A methionine on a loop of the target, a bacterial transposase, sits in the middle of a mostly nonpolar patch, where the side chains of an 85-residue minibinder gather around it. Every structure and outcome here is computed rather than measured, with binding judged from a predicted interface.

Target sequence: MIASGVVVYVSCQPVDFRKGAASLMALVRDGGLDPFNGALYVFRSKRADRIRIVWWDGSGVCLYSKTLEDQGFCWPGISTARIRLDHSQLMALLAGMDWKKIRPAKVRRPLLTG

Starting binder: MSKEERRRRIERMRRRTLRKFKFSINYLDRKIRRAKRRGRDYEYLEYLRNYFEYWRQYLKSAPLKDVSKVRTVFNMLIAELRANQ

Folding the sequences together gives this model.
């Protein structure tokens, strides 16, 4: 599903979630990053309770969407344009935790052959 | 529900979730040993095992408000493990 151990970027400025996955990937390219490098690109809406993640899996553009039932996600401040998370911090974010208090795990994704 | 009863319920959830982490780590250790004996790739299993251990350690002292959220993280890790079997 969502690959673990890949680079995760969070765009701290809200986006209009009426945009489709292709439009979100275009925002990645327009922001100076490579939408096809396999990194996870995380977007927020103005409502803090919605998240979208887009990535290229080698064959297509993938979209993940989640809405928290009881709370909003703990988003970074909007004064920062983009931040990078490790996998443990992304898990915390997705679970509605304060990811800032989660230390990056010292876990390296193995190189995969074939 | 009283504040004390809610706390006790959350602590039962913590203990149950810690047991699930431990069971999953033991399962992964067995699979890793088997893969090593057979000369098969075990590095991805070790990678997942390390995340199970990381979150297990965090859960031991996690604030009460986070216990159910770490349970959600456990479910995400299980889903990832199942997707790669």
């Amino acid at each position: 599903m969502i690959a673990s151990g890949v680079v995760v970027y969070v765009s701290c400025q809200p986006v209009d979630f009426r945009k489709g996955a292709a439009s979100l990937m275009a925002l990645v390219r327009d922001g100076g990053l490579d939408p096809f490098n396999g990194a996870l690109y995380v977007f927020r809406s103005k409502r803090a309770d919605r998240i979208r993640i887009v990535w290229w899996d080698g064959s297509g553009v993938c979209l993940y969407s989640k809405t928290l039932e009881d709370q909003g996600f703990c988003w970074p401040g909007i004064s920062t344009a983009r931040i990078r998370l490790d996998h443990s911090q992304l898990m915390a974010l997705l679970a509605g935790m304060d990811w800032k208090k989660i230390r990056p795990a010292k876990v390296r994704r193995p190189l995969l052959t074939g | 529900m009283s504040k004390e009863e809610r706390r006790r319920r959350i602590e039962r959830m913590r203990r149950r979730t810690l047991r699930k982490f431990k069971f999953s780590i033991n399962y992964l250790d067995r699979k890793i040993r088997r893969a090593k004996r057979r000369g098969r790739d075990y590095e991805y299993l070790e990678y997942l095992r390390n995340y199970f251990e990381y979150w297990r350690q965090y859960l031991k002292s996690a604030p009460l408000k986070d216990v159910s959220k770490v349970r959600t993280v456990f479910n995400m890790l299980i889903a990832e493990l199942r997707a790669n079997q």

That methionine is M97. The binder surrounds it with W55 and Y58 from helix 2 and D66, K69 and V70 from helix 3. At the other end of the interface, binder Y47 and E80 hydrogen-bond to target S4. Mutations always refer to the binder, and each variant is built on and compared with the reference, the best design so far.

Would the Y54W+V73T variant be a stronger or a weaker candidate for binding the target?

Result: Far weaker, the prediction suggests. In the reference, Y54 on helix 2 lies against target S88, I102 and A105 and hydrogen-bonds to the R103 backbone, while V73 on helix 3 touches target M91. The variant has no reliable placement on the target. Tryptophan may be too bulky, or threonine too polar beside the methionine, but the pair cannot be separated.

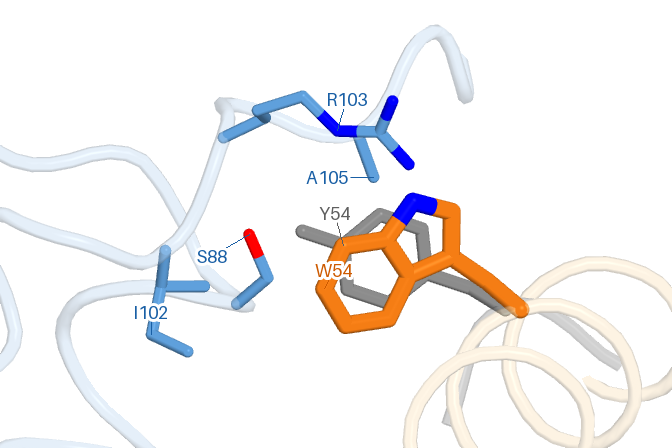
Y54W, with the variant overlaid on the earlier pose, shows the old side chain in gray, the new in orange and target S88, I102, R103 and A105 in blue. These views use one predicted model apiece and draw its polar contacts as dashes; only those that persist from model to model count as bonds in the text.

How does N50S+E80L look for binding?

Result: Unremarkable, with predicted binding about unchanged. Serine at 50, on helix 2, keeps the asparagine's contact with target V107. Leucine at 80, on helix 3, gives up the hydrogen bond to target S4 and leans on I2 instead. The nonpolar contact may compensate for the polar one.

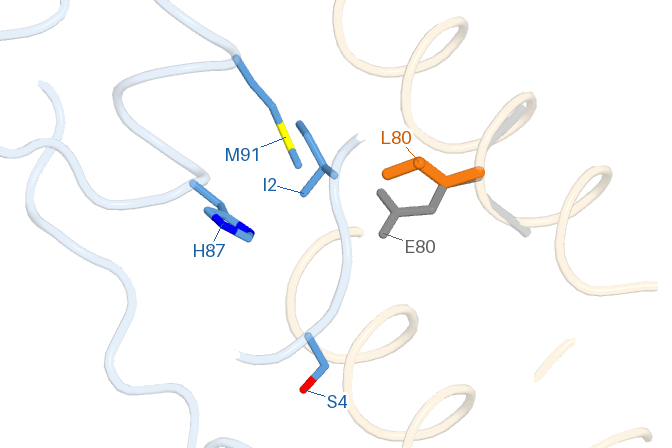
E80L is shown with target I2, S4, H87 and M91.

Is the Y51F+L77E variant worth pursuing for binding?

Result: No, it is predicted to bind worse. On helix 2, phenylalanine keeps Y51's contact with target H87 but exchanges A105 and V107 for S88. On helix 3, L77 covered target M91, whereas glutamate hydrogen-bonds to H87 and forms a salt bridge with R109. These polar gains may not repay the lost nonpolar packing, though either mutation could be responsible.

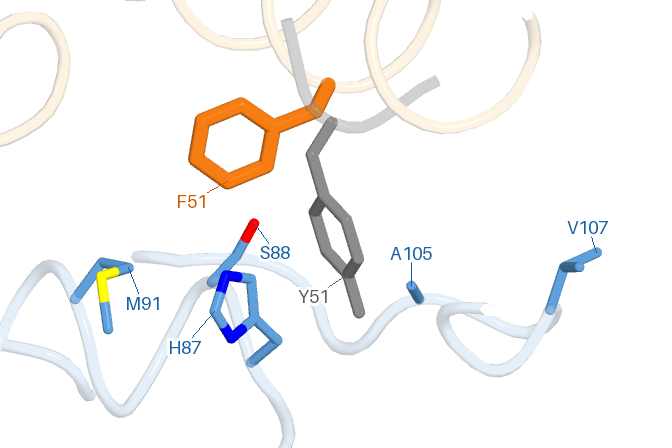
Y51F is shown with target H87, S88, M91, A105 and V107.

Would N50I make a stronger or a weaker candidate?

Result: Neither; it seems equivalent in the model. The asparagine rested on target V107, and isoleucine only grazes K106 and V107. Making this position hydrophobic apparently achieves little when the side chain scarcely meets the target.

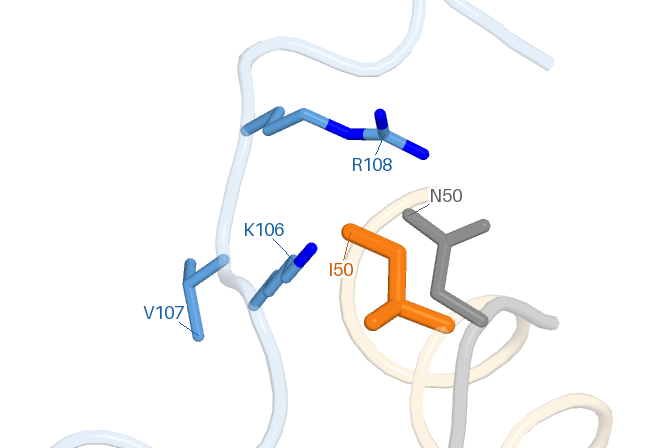
N50I is shown with target K106, V107 and R108.

How does R40K+Y51I look for binding?

Result: Promising: predicted binding improves, and this becomes the reference. Position 40 lies in a binder loop and makes no lasting target contact with either residue. Isoleucine at 51 retains target H87 but lets go of A105 and V107, while binder Y44 gains a hydrogen bond to target S4. A smaller residue at 51 may help the helix settle, although R40K cannot be excluded as a contributor.

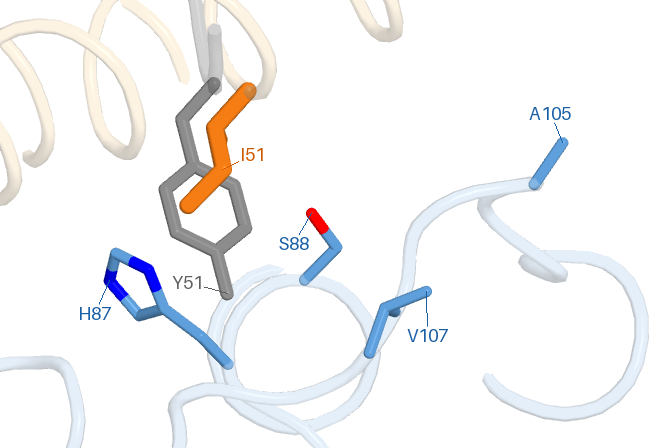
Y51I is shown with target H87, S88, A105 and V107.

Is the E80Y variant worth pursuing?

Result: No, its modelled binding is worse. In this reference, E80 hydrogen-bonds to target H87 and to both the side chain and backbone of S4. Tyrosine instead lies against I2 and bonds to its backbone, and binder Y44 also loses its bond to S4. The large ring probably fits this polar corner poorly.

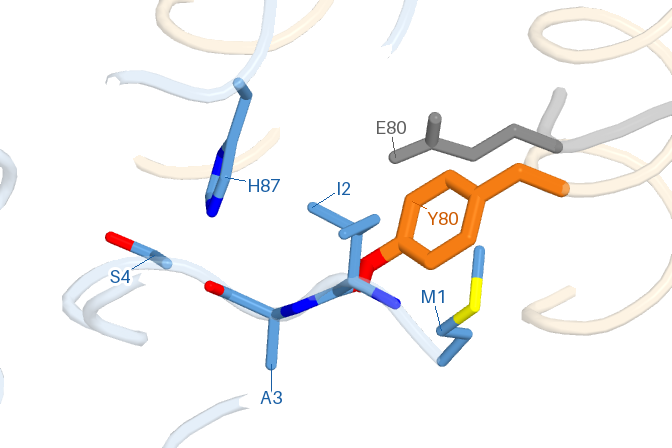
E80Y is shown with target M1, I2, A3, S4 and H87.

Would Y44D+E80T be a stronger or a weaker candidate?

Result: Neither; the prediction is about the same. Y44 on helix 2 hydrogen-bonded to target S4, and aspartate now bonds to that residue's backbone and touches A3. Threonine at 80 replaces the glutamate's hydrogen bonds with a contact to target I2. Binder E43 picks up a bond to S4, so other polar groups may be standing in for E80.

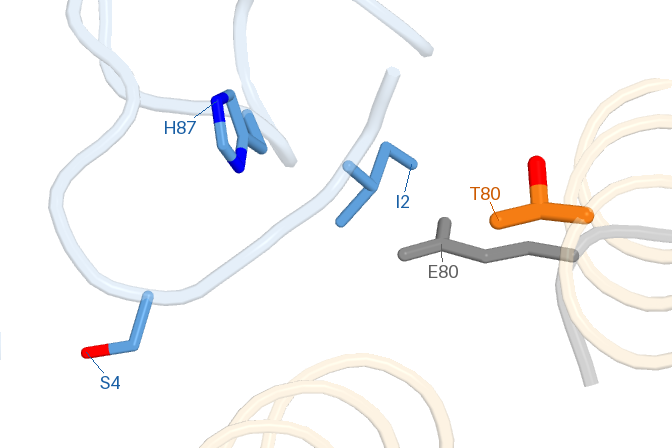
E80T is shown with target I2, S4 and H87.

How does Y54R+E80P look for binding?

Result: Poor; computed binding deteriorates. Arginine preserves Y54's hydrogen bond to the target R103 backbone and touches A105, but loses the ring's packing across I102, R103 and P104. Proline drops E80's hydrogen bonds, only brushes target M1 and may distort helix 3. Either change could account for the decline.

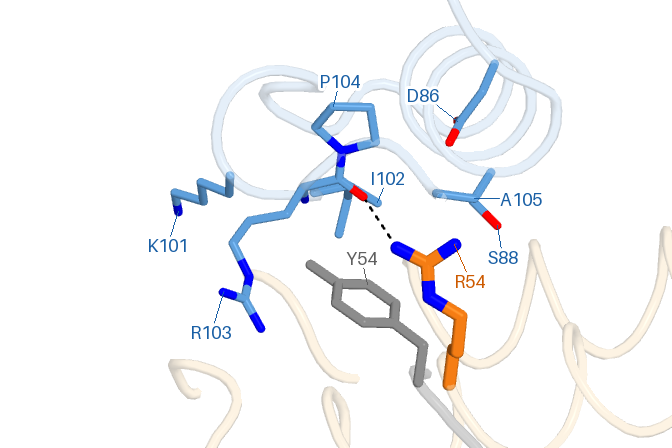
Y54R is shown with target D86, S88 and K101 through A105.

Is the L48Y+N50W variant worth pursuing?

Result: Yes, it is predicted to bind better, and it becomes the reference. Both positions on helix 2 were nearly idle, with L48 skimming target S4 and N50 by now lacking a steady partner. Y48 hydrogen-bonds to the target I2 backbone and rests on H87, while W50 spreads over P104, R109 and P110. Binder Y47 also engages H87. Broad rings suit prolines and the long stem of arginine, so added coverage is a plausible cause, though neither mutation can take sole credit.

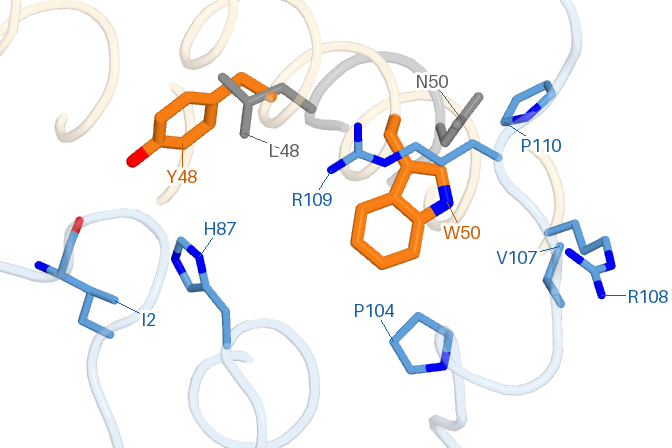
L48Y and N50W are shown with target I2, H87, P104 and V107 through P110.

Would E53H+V70T be a stronger or a weaker candidate?

Result: Neither; the two designs seem equivalent in the model. Position 53 on helix 2 stays clear of the target with either residue. Threonine at 70 resembles valine in shape but is more polar, and its contact with target M97 is fainter. That loosening appears tolerable, perhaps because neighbors still cover the methionine.

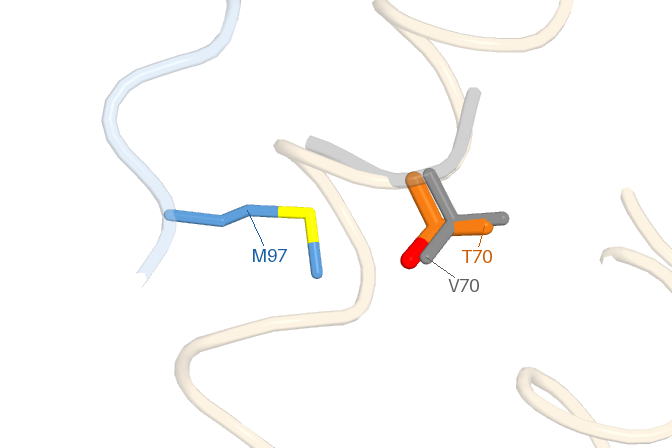
V70T is shown with target M97.

How does D66E look for binding?

Result: Very poor; predicted binding deteriorates sharply. D66 on helix 3 sits against target M97 and forms a salt bridge with K101. With glutamate the binder shifts, leaving E66 against target F36 and near the similarly charged D34. Binder Y47, Y48 and I51 lose contacts at the far end too. The charge is unchanged, so the extra methylene probably spoils a fit that depends on length.

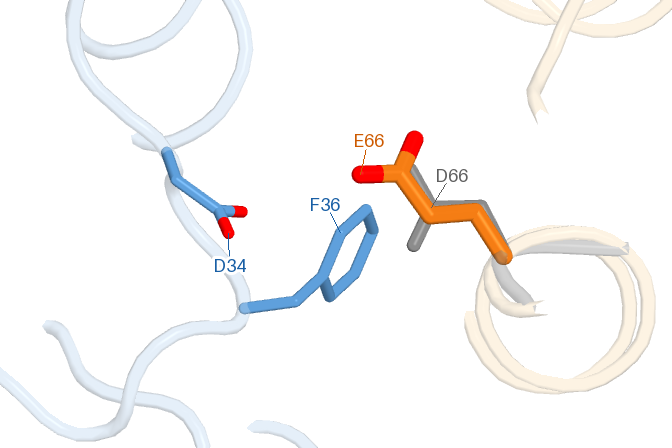
D66E is shown with target D34 and F36, with the old binder overlaid on the new pose.

Is the E53R variant worth pursuing?

Result: Not for binding, which is predicted to stay about the same. Neither glutamate nor arginine keeps in contact with the target, which likely explains why even a charge reversal passes unnoticed.

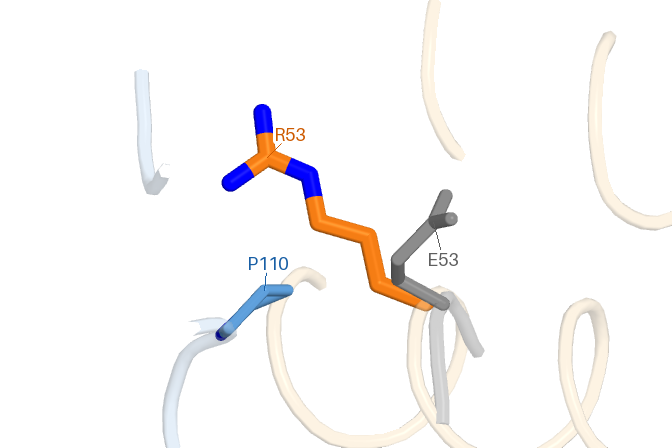
E53R is shown with target P110.

Would I51S make a stronger or a weaker candidate?

Result: Stronger, the prediction suggests, and it becomes the reference. Isoleucine pressed on target H87, whereas serine hardly reaches it. Nearby, binder Y48 leaves target I2 and H87 to hydrogen-bond with S4, Y47 gains L112 and E80 gains I2. The serine's own contacts do not explain the improvement; it may give its neighbors room, consistent with the earlier move from tyrosine to isoleucine.

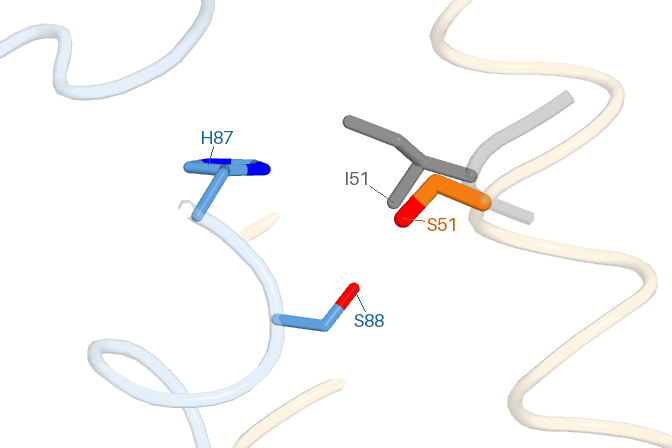
I51S is shown with target H87 and S88.

How does E80T+A83N look for binding?

Result: Very poor; modelled binding falls steeply. E80 was touching target I2 and hydrogen-bonding to H87 and the A3 backbone, whereas threonine merely brushes M1 and I2. Further along helix 3, A83 also touched I2, but asparagine moves to M1. E80T was tolerated earlier alongside Y44D, so the cause may be A83N, the combined retreat from I2 or the changed surroundings.

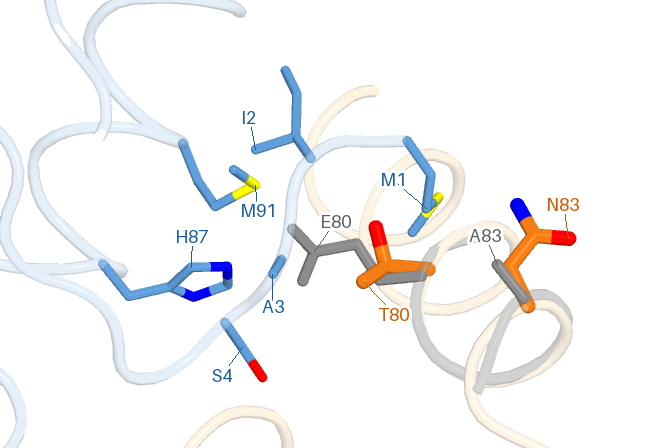
E80T and A83N are shown with target M1 through S4, H87 and M91.

Is the Y48F variant worth pursuing?

Result: Not for binding; the prediction is essentially unchanged. Removing the hydroxyl ends Y48's hydrogen bond to target S4, but the ring rests on that serine and binder E80 takes up hydrogen bonding to it. The hydroxyl therefore seems dispensable.

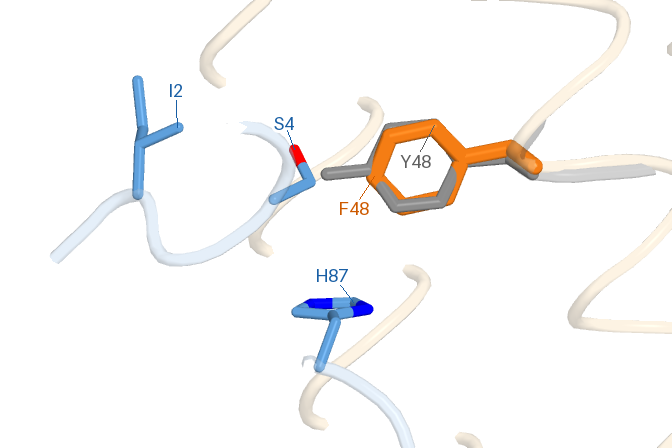
Y48F is shown with target I2, S4 and H87.

Would Y54M+K69S be a stronger or a weaker candidate?

Result: Weaker, according to the model. Methionine only skims target S88 and I102, losing Y54's broad packing and its bond to the R103 backbone. K69 stretched across target A95, G96 and M97 and hydrogen-bonded to Q71. Serine still touches A95 and M97 and bonds to the A95 backbone, but loses G96 and Q71. Both mutations reduce coverage, so either may contribute.

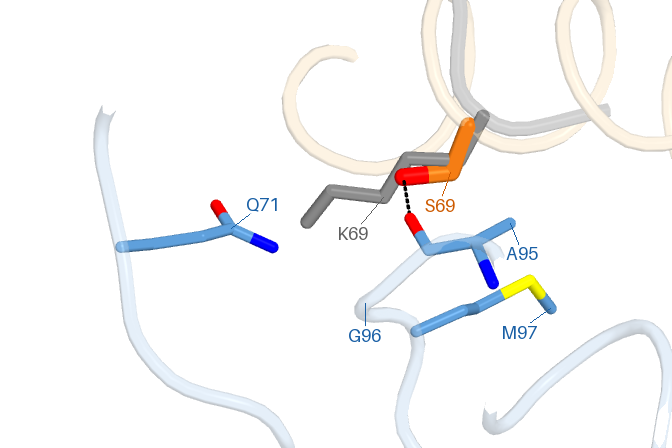
K69S is shown with target Q71, A95, G96 and M97.

The best design overall is the I51S variant, which carries R40K+L48Y+N50W+Y51S relative to the start. Its interface is confidently modelled, and its predicted binding is far better than that of the starting binder.

Final binder: MSKEERRRRIERMRRRTLRKFKFSINYLDRKIRRAKRRGKDYEYLEYYRWSFEYWRQYLKSAPLKDVSKVRTVFNMLIAELRANQ

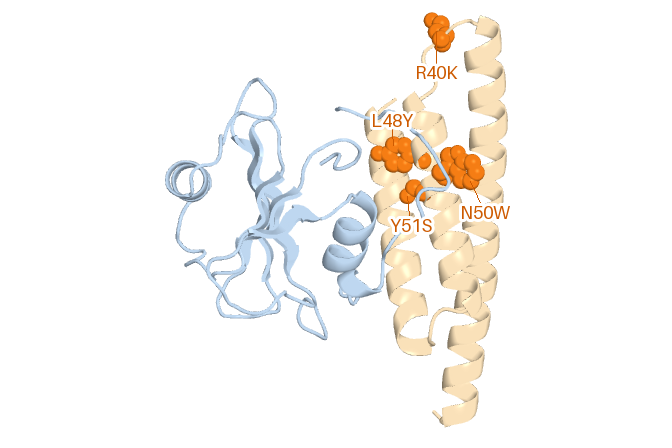
The whole final complex shows the target in pale blue, the binder in pale orange and the side chains that differ from the start as orange spheres.

The predictions favor a binder that covers the target's nonpolar patch around M91, M97 and I102, using aromatic W55 and Y58 and hydrophobic V70, V73, M76 and L77. At its edge, they favor the short acid D66 against target K101, the long K69 reaching Q71, and Y54 along I102 to P104. Every variant replacing Y54 fares worse, although each also carries another mutation.

Toward the target's N-terminus and H87, the predictions favor rings at binder positions 47 and 48, a small residue at 51, and E80 with A83 beside target I2. Tryptophan at 50 accompanies a gain and ends up against target R108. Position 53 appears free to vary, and 70 tolerates threonine. The models argue against lengthening the acid at 66 or putting tyrosine at 80. Less certainly, since these changes come in pairs, they also discourage polar residues at 73 or 77, proline at 80 and asparagine at 83.